User: The target is the DUF2237 domain-containing protein from Bdelloidea.

Target sequence: MTINGGFVLNGNQSFQNLYGTSLEMCSNSPLTGYFRNGYCATCPDDYGLHTICAQMTQEFLDYTSSQGNDLTTAHPPVFPGLKEGDKWCLCASRWFEAFQVGKAPNIFARATNSANLQQDQINSLLSKAIDMMQH

Starting nanobody: QVQLQESGGGLVEAGGSLRLSCLGSGLISSIRKMGWFRQAPGKEREFVASILTVDDATNYADSVKGRFTISRDNAKNTVYLQMSSLKPEDTAVYYCAGVIFGRGDVWGQGTQVTVSS

Computed backbone of the complex, before any changes:
């Protein structure tokens, strides 16, 4: 079994991005993802649903910290701490929390996993996507 | 299939305005999202603005907020980028693009915008 970008997380399945193609890498510097493999892949044990590949803004980092989600403090070796510009696989509920108040960061739809999202959630994410599909 | 053609580029003085148009032809109902990107010489292509076809929700790069407006006219199969308060750093080739879910992007050929100081 091989795990990569949208393929073969459990053998015979692949993840799709918000554009309906294979999930692409979000970031390897910082190294993100629930599995710390650079992809916003998920599994049943990923209760936070770390599927949203977002580019950090200072506004979001400040806001989500005020809501009890401090993403700026490092906890080595498992969490590097984030700064403006970093791409990270965010917990979906935290992204939507910020979206409600107009503080959600832009996302990369090719690297955002569509699993376990309702259509209205997908539309909200697509409104903040700054990438296109590749040809 | 789907083809996109940009128009409206040109030479303009700083502080001026231009409106870019992106005319779609073919099976354009399959496009779920339209956007504008730009590429200056020696630089990577960067996001400028996007609009969803389901509800016309828009997004903008920080560098253009308040100065550029994306809109679309369904009857004419056209997406517009209204550019105001233009700066020399807005000089680039501007590309229109559309997302066809499960298939790929469609891109126009680009239109040059040059902002002189």
């Amino acid at each position: 079994m091989t795990i990569n970008g949208g393929f073969v997380l459990n053998g015979n399945q692949s993840f799709q991005n918000l554009y309906g193609t294979s999930l692409e890498m979000c970031s390897n510097s910082p190294l993100t993802g629930y599995f710390r493999n650079g992809y916003c892949a998920t599994c049943p044990d990923d209760y936070g649903l770390h599927t949203i590949c977002a580019q950090m803004t200072q506004e979001f980092l400040d806001y989500t910290s005020s809501q009890g989600n401090d993403l700026t403090t490092a906890h080595p070796p498992v969490f590097p701490g984030l700064k403006e510009g970093d791409k990270w696989c965010l917990c979906a509920s935290r992204w939507f929390e910020a979206f409600q108040v107009g503080k959600a960061p832009n996302i990369f739809a090719r690297a955002t996993n569509s699993a376990n999202l309702q259509q209205d959630q997908i539309n909200s994410l697509l409104s903040k996507a700054i990438d296109m599909m590749q040809h | 299939q789907v083809q996109l053609q940009e128009s409206g580029g040109g030479l303009v003085e700083a502080g001026g305005s231009l409106r870019l148009s992106c005319l779609g032809s073919g099976l354009i109902s399959s496009i779920r999202k339209m956007g504008w990107f730009r590429q200056a010489p020696g630089k990577e292509r960067e996001f400028v603005a996007s609009i969803l076809t389901v509800d016309d929700a828009t997004n903008y790069a920080d560098s253009v907020k308040g100065r550029f407006t994306i809109s679309r006219d369904n009857a004419k199969n056209t997406v517009y980028l209204q550019m105001s308060s233009l700066k020399p750093e807005d000089t680039a080739v501007y590309y229109c693009a559309g997302v066809i879910f499960g298939r790929g992007d469609v891109w126009g050929q680009g239109t040059q915008v040059t902002v002189s100081s």

Reply: Every structure and binding outcome here is a computed prediction, not a measurement.

User: What does p.Lys33Leu do in the binder's CDR1, numbering sequentially along each chain?

Reply: It is predicted to boost binding greatly and becomes the baseline. Lys33 hydrogen-bonds to the target's Tyr19 and the backbone of its Leu126 and Ala129. Leu33 instead packs against Tyr19, while binder Leu52 loses contact with target Ser127. Burying a charge here may cost more than those hydrogen bonds repay.

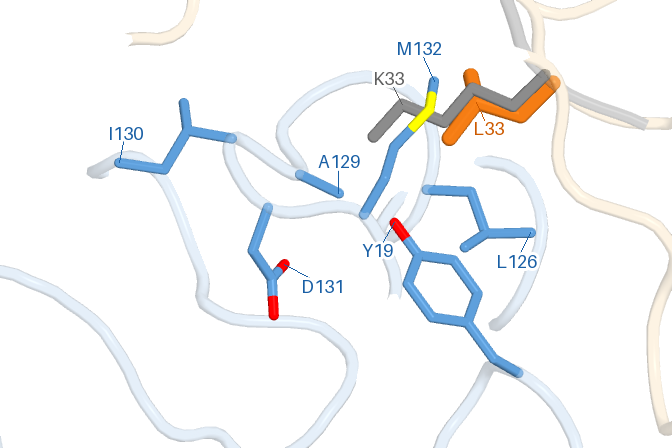
The p.Lys33Leu site, old side chain gray and new orange, with target residues including Tyr19, Leu126 and Ala129 blue. Here and below, any dashes link polar atoms that lie close in one sampled model; the text counts only contacts that most of the models share.

User: What about p.Phe101Ala with p.Asp105Asn, both in CDR3?

Reply: Together they are predicted to diminish binding sharply. In the baseline, Phe101 rests against target Tyr19 and Leu126, and Asp105 against target Met133. The candidate has no reliable bound model. Losing the ring, the charge or both could be responsible.

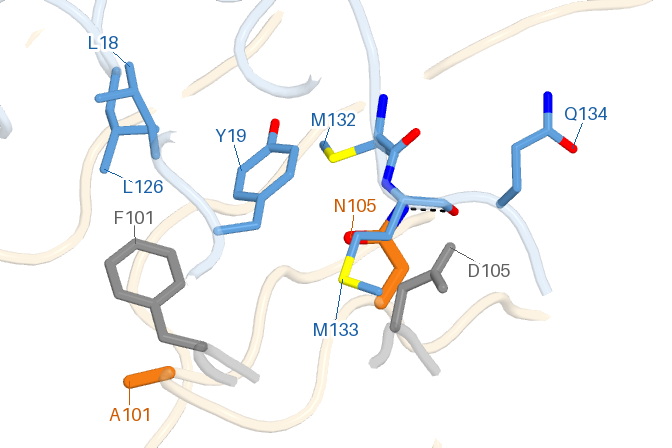
Substitutions p.Phe101Ala and p.Asp105Asn with target Tyr19, Leu126 and Met133.

User: And p.Phe101Tyr with p.Gly102Ser in that loop?

Reply: This pair is predicted to boost binding, and both enter the baseline. The ring at 101 keeps target Tyr19 and trades Leu126 for Gly20. Ser102 retains the backbone-to-backbone hydrogen bond with Tyr19 and also bonds to Gly20's backbone. Closer engagement of this target loop may help, though neither substitution can be credited alone.

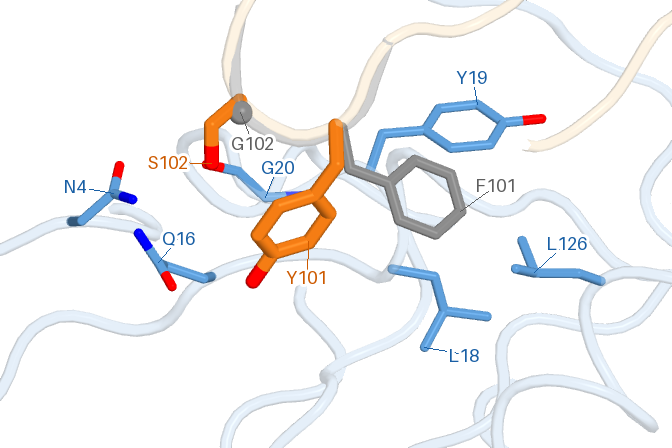
Substitutions p.Phe101Tyr and p.Gly102Ser with target Tyr19, Gly20 and Leu126.

User: How does p.Asp105Ser fare?

Reply: It is predicted to diminish binding substantially. Asp105 lies against target Met132 and Met133. Serine touches Met133 and hydrogen-bonds to its backbone but loses Met132, so a smaller, neutral side chain may fit this stretch less well.

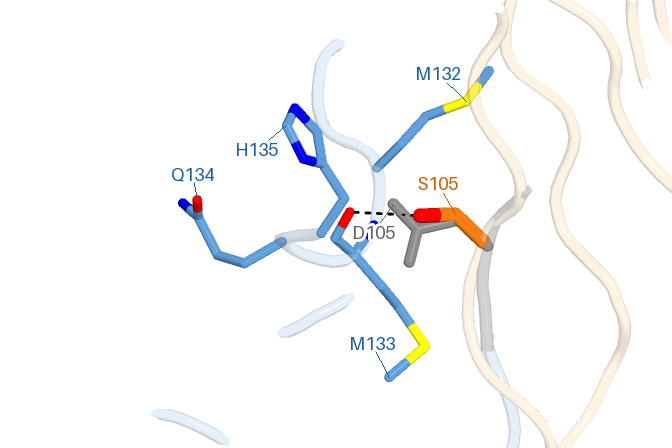
The p.Asp105Ser site beside target Met132, Met133 and Gln134.

User: What happens next door with p.Gly104Asn?

Reply: Predicted binding diminishes steeply. Gly104 only grazes target Met133, and with asparagine the binder cannot be placed confidently. CDR3 may need glycine's small size or backbone freedom here.

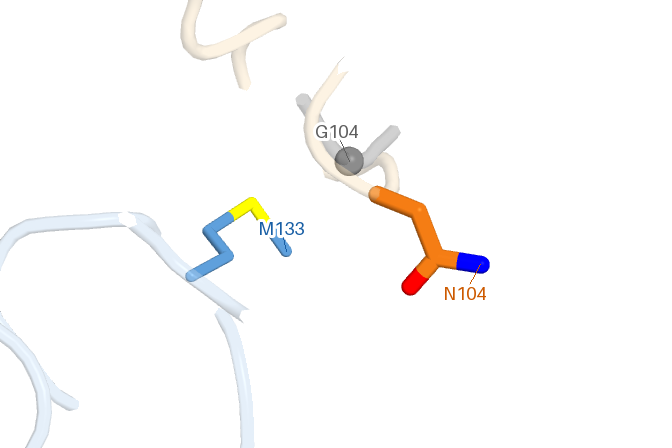
The p.Gly104Asn site with target Met133.

User: What about p.Ala97Glu, at the base of CDR3?

Reply: This candidate is predicted to diminish binding severely. Ala97 packs against target Met132, whereas the glutamate version yields no dependable pose. A longer, charged side chain probably suits the snug, nonpolar space around that methionine poorly.

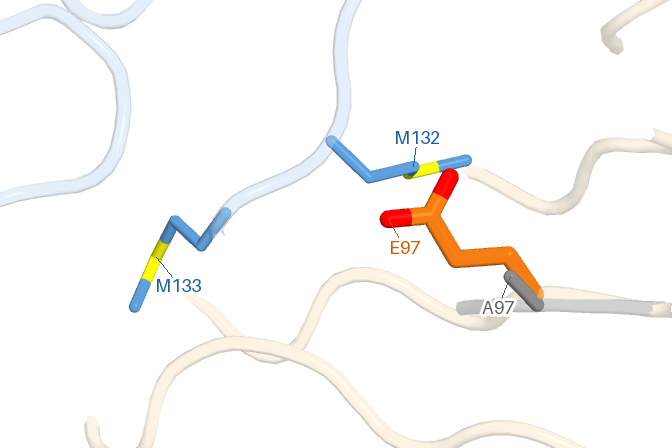
The p.Ala97Glu candidate laid onto the baseline's pose, with target Met132 and Met133.

User: What does p.Ser102Lys do?

Reply: A large boost in binding is predicted, so Lys102 joins the baseline. The backbone bond to target Tyr19 persists, while packing against target Gly20 replaces serine's hydrogen bond there. Lysine's long hydrocarbon stem may cover the loop better; no salt bridge appears.

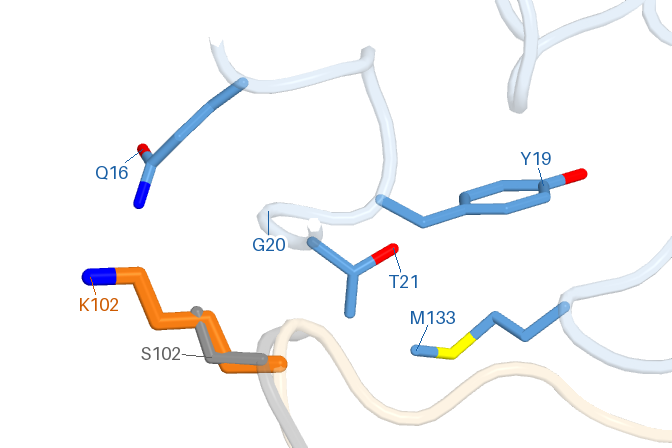
The p.Ser102Lys site with target Tyr19, Gly20 and Thr21.

User: And p.Met34Asp in CDR1?

Reply: It is predicted to diminish binding greatly. Either residue merely brushes target Met132, and binder Val54 gains contact with target Asn123, so the contacts do not explain the loss. This position usually faces a nanobody's core, where a charge could disturb the fold.

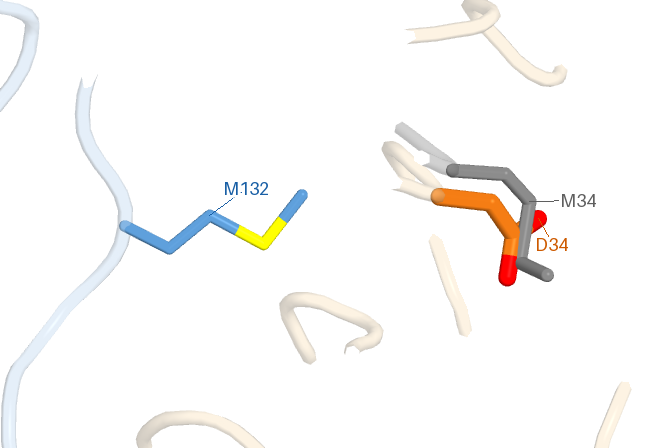
The p.Met34Asp site with target Met132.

User: How does p.Tyr101Leu in CDR3 compare?

Reply: Predicted binding is essentially unchanged, and the baseline keeps tyrosine. Leucine holds on to target Tyr19 but loses Gly20, while binder Arg32 gains a hydrogen bond to target Asn123. Packing against Tyr19 apparently does not require an aromatic ring.

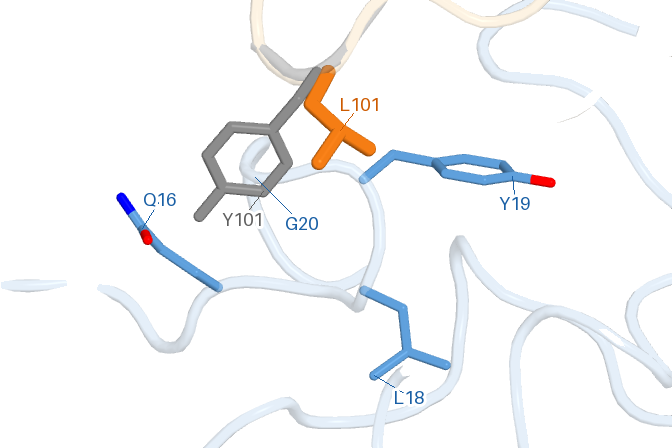
The p.Tyr101Leu site with target Tyr19 and Gly20.

User: What comes of p.Asp105Glu?

Reply: The substitution is predicted to diminish binding markedly. Like aspartate, glutamate touches target Met133 and hydrogen-bonds to the backbone of Met133 and Gln134, but its other packing shifts from Met132 to Gln134. Target Met132 also loses binder Ala97 and gains Leu33. With charge preserved, the extra length seems to upset the fit.

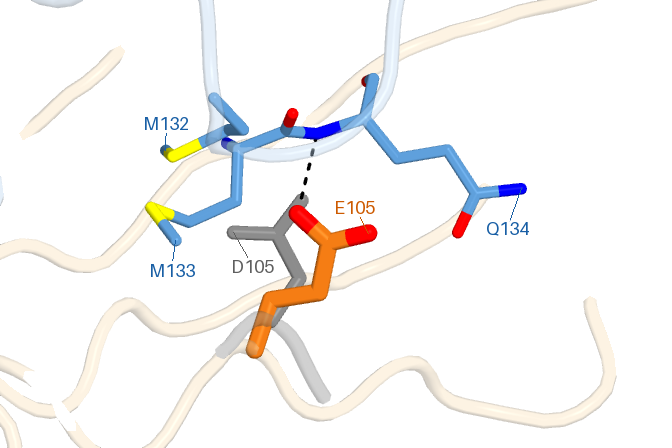
The p.Asp105Glu site with target Met132, Met133 and Gln134.

User: Suppose p.Leu33Met in CDR1 comes with p.Val54Ile in CDR2?

Reply: That combination is predicted to diminish binding heavily. Met33 keeps target Tyr19 and also reaches Met132, which loses its contact with binder Asp105. Position 54 scarcely meets target Asn123 either way. Methionine may intrude on the Met132 site, but the two effects cannot be separated.

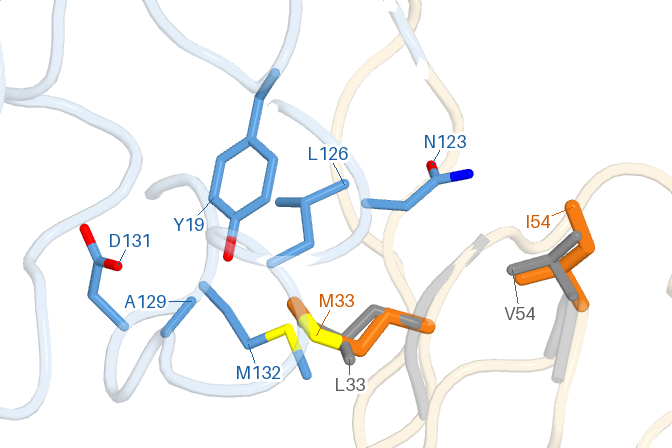
Substitutions p.Leu33Met and p.Val54Ile with target Tyr19, Asn123 and Met132.

User: And p.Leu33Val alone?

Reply: Modelled binding diminishes sharply. Leucine reaches target Tyr19, whereas valine makes no lasting target contact, although binder Asp105 adds packing against target Gln134. Being hydrophobic seems insufficient without leucine's reach.

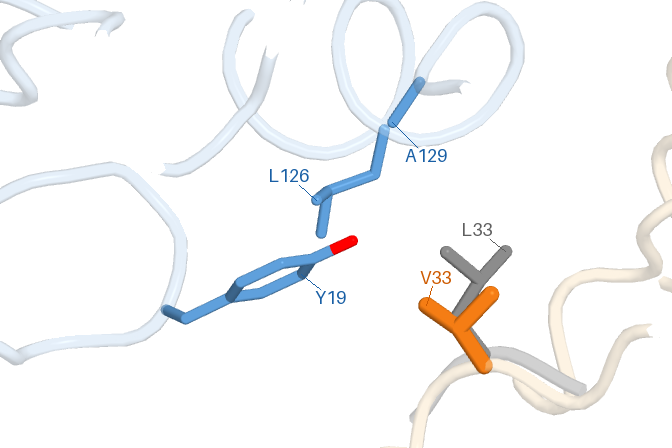
The p.Leu33Val site with target Tyr19, Leu126 and Ala129.

User: What does p.Gly104Asn do now that the baseline carries Lys102?

Reply: Again it is predicted to diminish binding greatly. Where glycine skims target Met133, asparagine now packs against target His135. Binder Leu33 gains target Met132, and binder Trp107 bonds to Met133's backbone. However, binder Val99 loses Met133, and Asp105 loses its bond to the backbone of target Gln134. The new contacts apparently cannot replace those displaced.

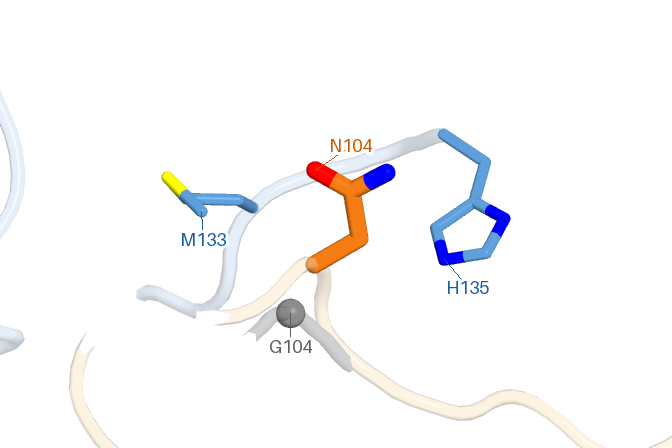
The p.Gly104Asn site with target Met133 and His135.

User: How about p.Ile100Trp in CDR3?

Reply: It leaves predicted binding about level, so Ile100 stays. Isoleucine hardly touches target Met133, and tryptophan only brushes Met133 and Tyr19, while binder Trp107 picks up target His135. This side chain probably points mostly away from the interface.

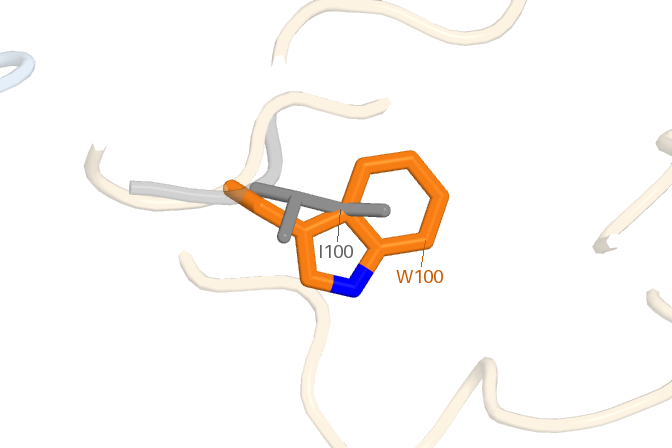
The p.Ile100Trp site, with no target residue near enough to draw.

User: What follows from p.Leu52Gln in CDR2?

Reply: Binding is predicted to diminish by a wide margin. Leu52 sits against Asn123 and Leu126 on a target helix, and no trustworthy pose emerges with glutamine. A polar amide is plausibly a poor replacement for that nonpolar packing.

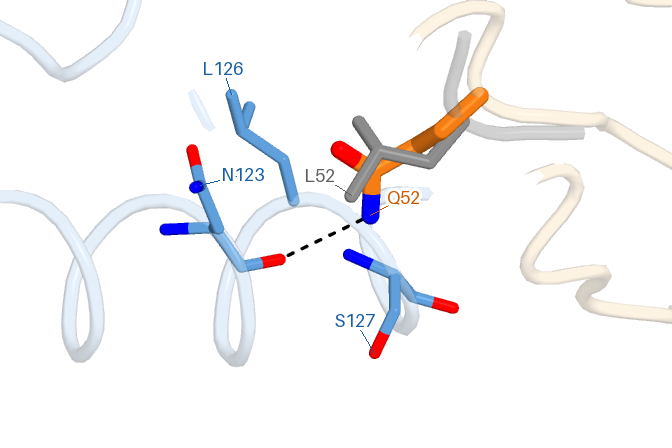
The p.Leu52Gln site with target Asn123, Leu126 and Ser127.

User: And p.Asp105Leu in CDR3?

Reply: It is predicted to diminish binding strongly. Asp105 packs against target Met132 and Met133 and bonds to the backbone of Met133 and Gln134; the leucine candidate cannot be positioned reliably. Its side chain cannot hydrogen-bond, but since serine and glutamate also fare badly, size and polarity probably both matter.

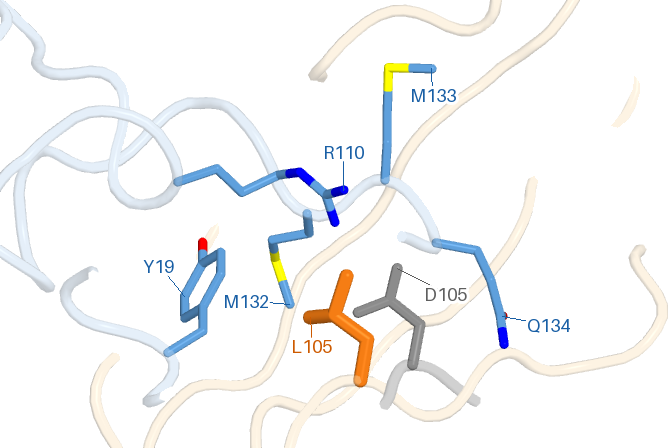
The p.Asp105Leu site with target Met132, Met133 and Gln134.

User: Which design comes out best, and what does this target want from a binder?

Reply: The best carries p.Lys33Leu, p.Phe101Tyr and p.Gly102Lys, the last by way of serine. Together they are predicted to boost binding greatly over the start.

Final sequence: QVQLQESGGGLVEAGGSLRLSCLGSGLISSIRLMGWFRQAPGKEREFVASILTVDDATNYADSVKGRFTISRDNAKNTVYLQMSSLKPEDTAVYYCAGVIYKRGDVWGQGTQVTVSS

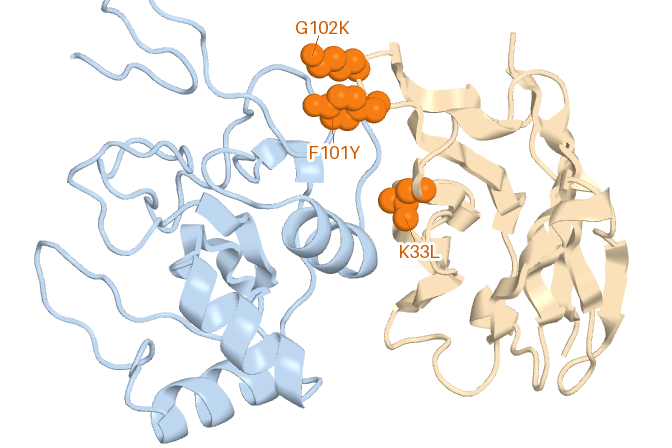
The final complex, target pale blue and binder pale orange, with side chains that differ from the start as orange spheres.

The predictions favor nonpolar packing around the target's Tyr19 and Gly20: leucine at binder position 33, a sizeable side chain such as tyrosine or leucine at 101, and lysine at 102, whose backbone bonds to Tyr19.

Target Met132 is held by binder Ala97, Val99 and Asp105 with framework Phe37 and Trp107. Here the models prefer small Ala97, glycine at 104, and specifically aspartate at 105, which also bonds to the neighboring target backbone.

Binder Leu52 and Arg32 cover the target helix at Leu126, with leucine favored over glutamine at 52. Binder Phe47 meets target Ile130, and binder Asn59 meets target Asn106 and Lys128, though no candidate varies either.

The predictions argue against acidic residues at binder positions 34 and 97, lysine or valine at 33, and resizing Asp105. Extra contacts alone do not ensure better predicted binding, especially when they displace existing ones.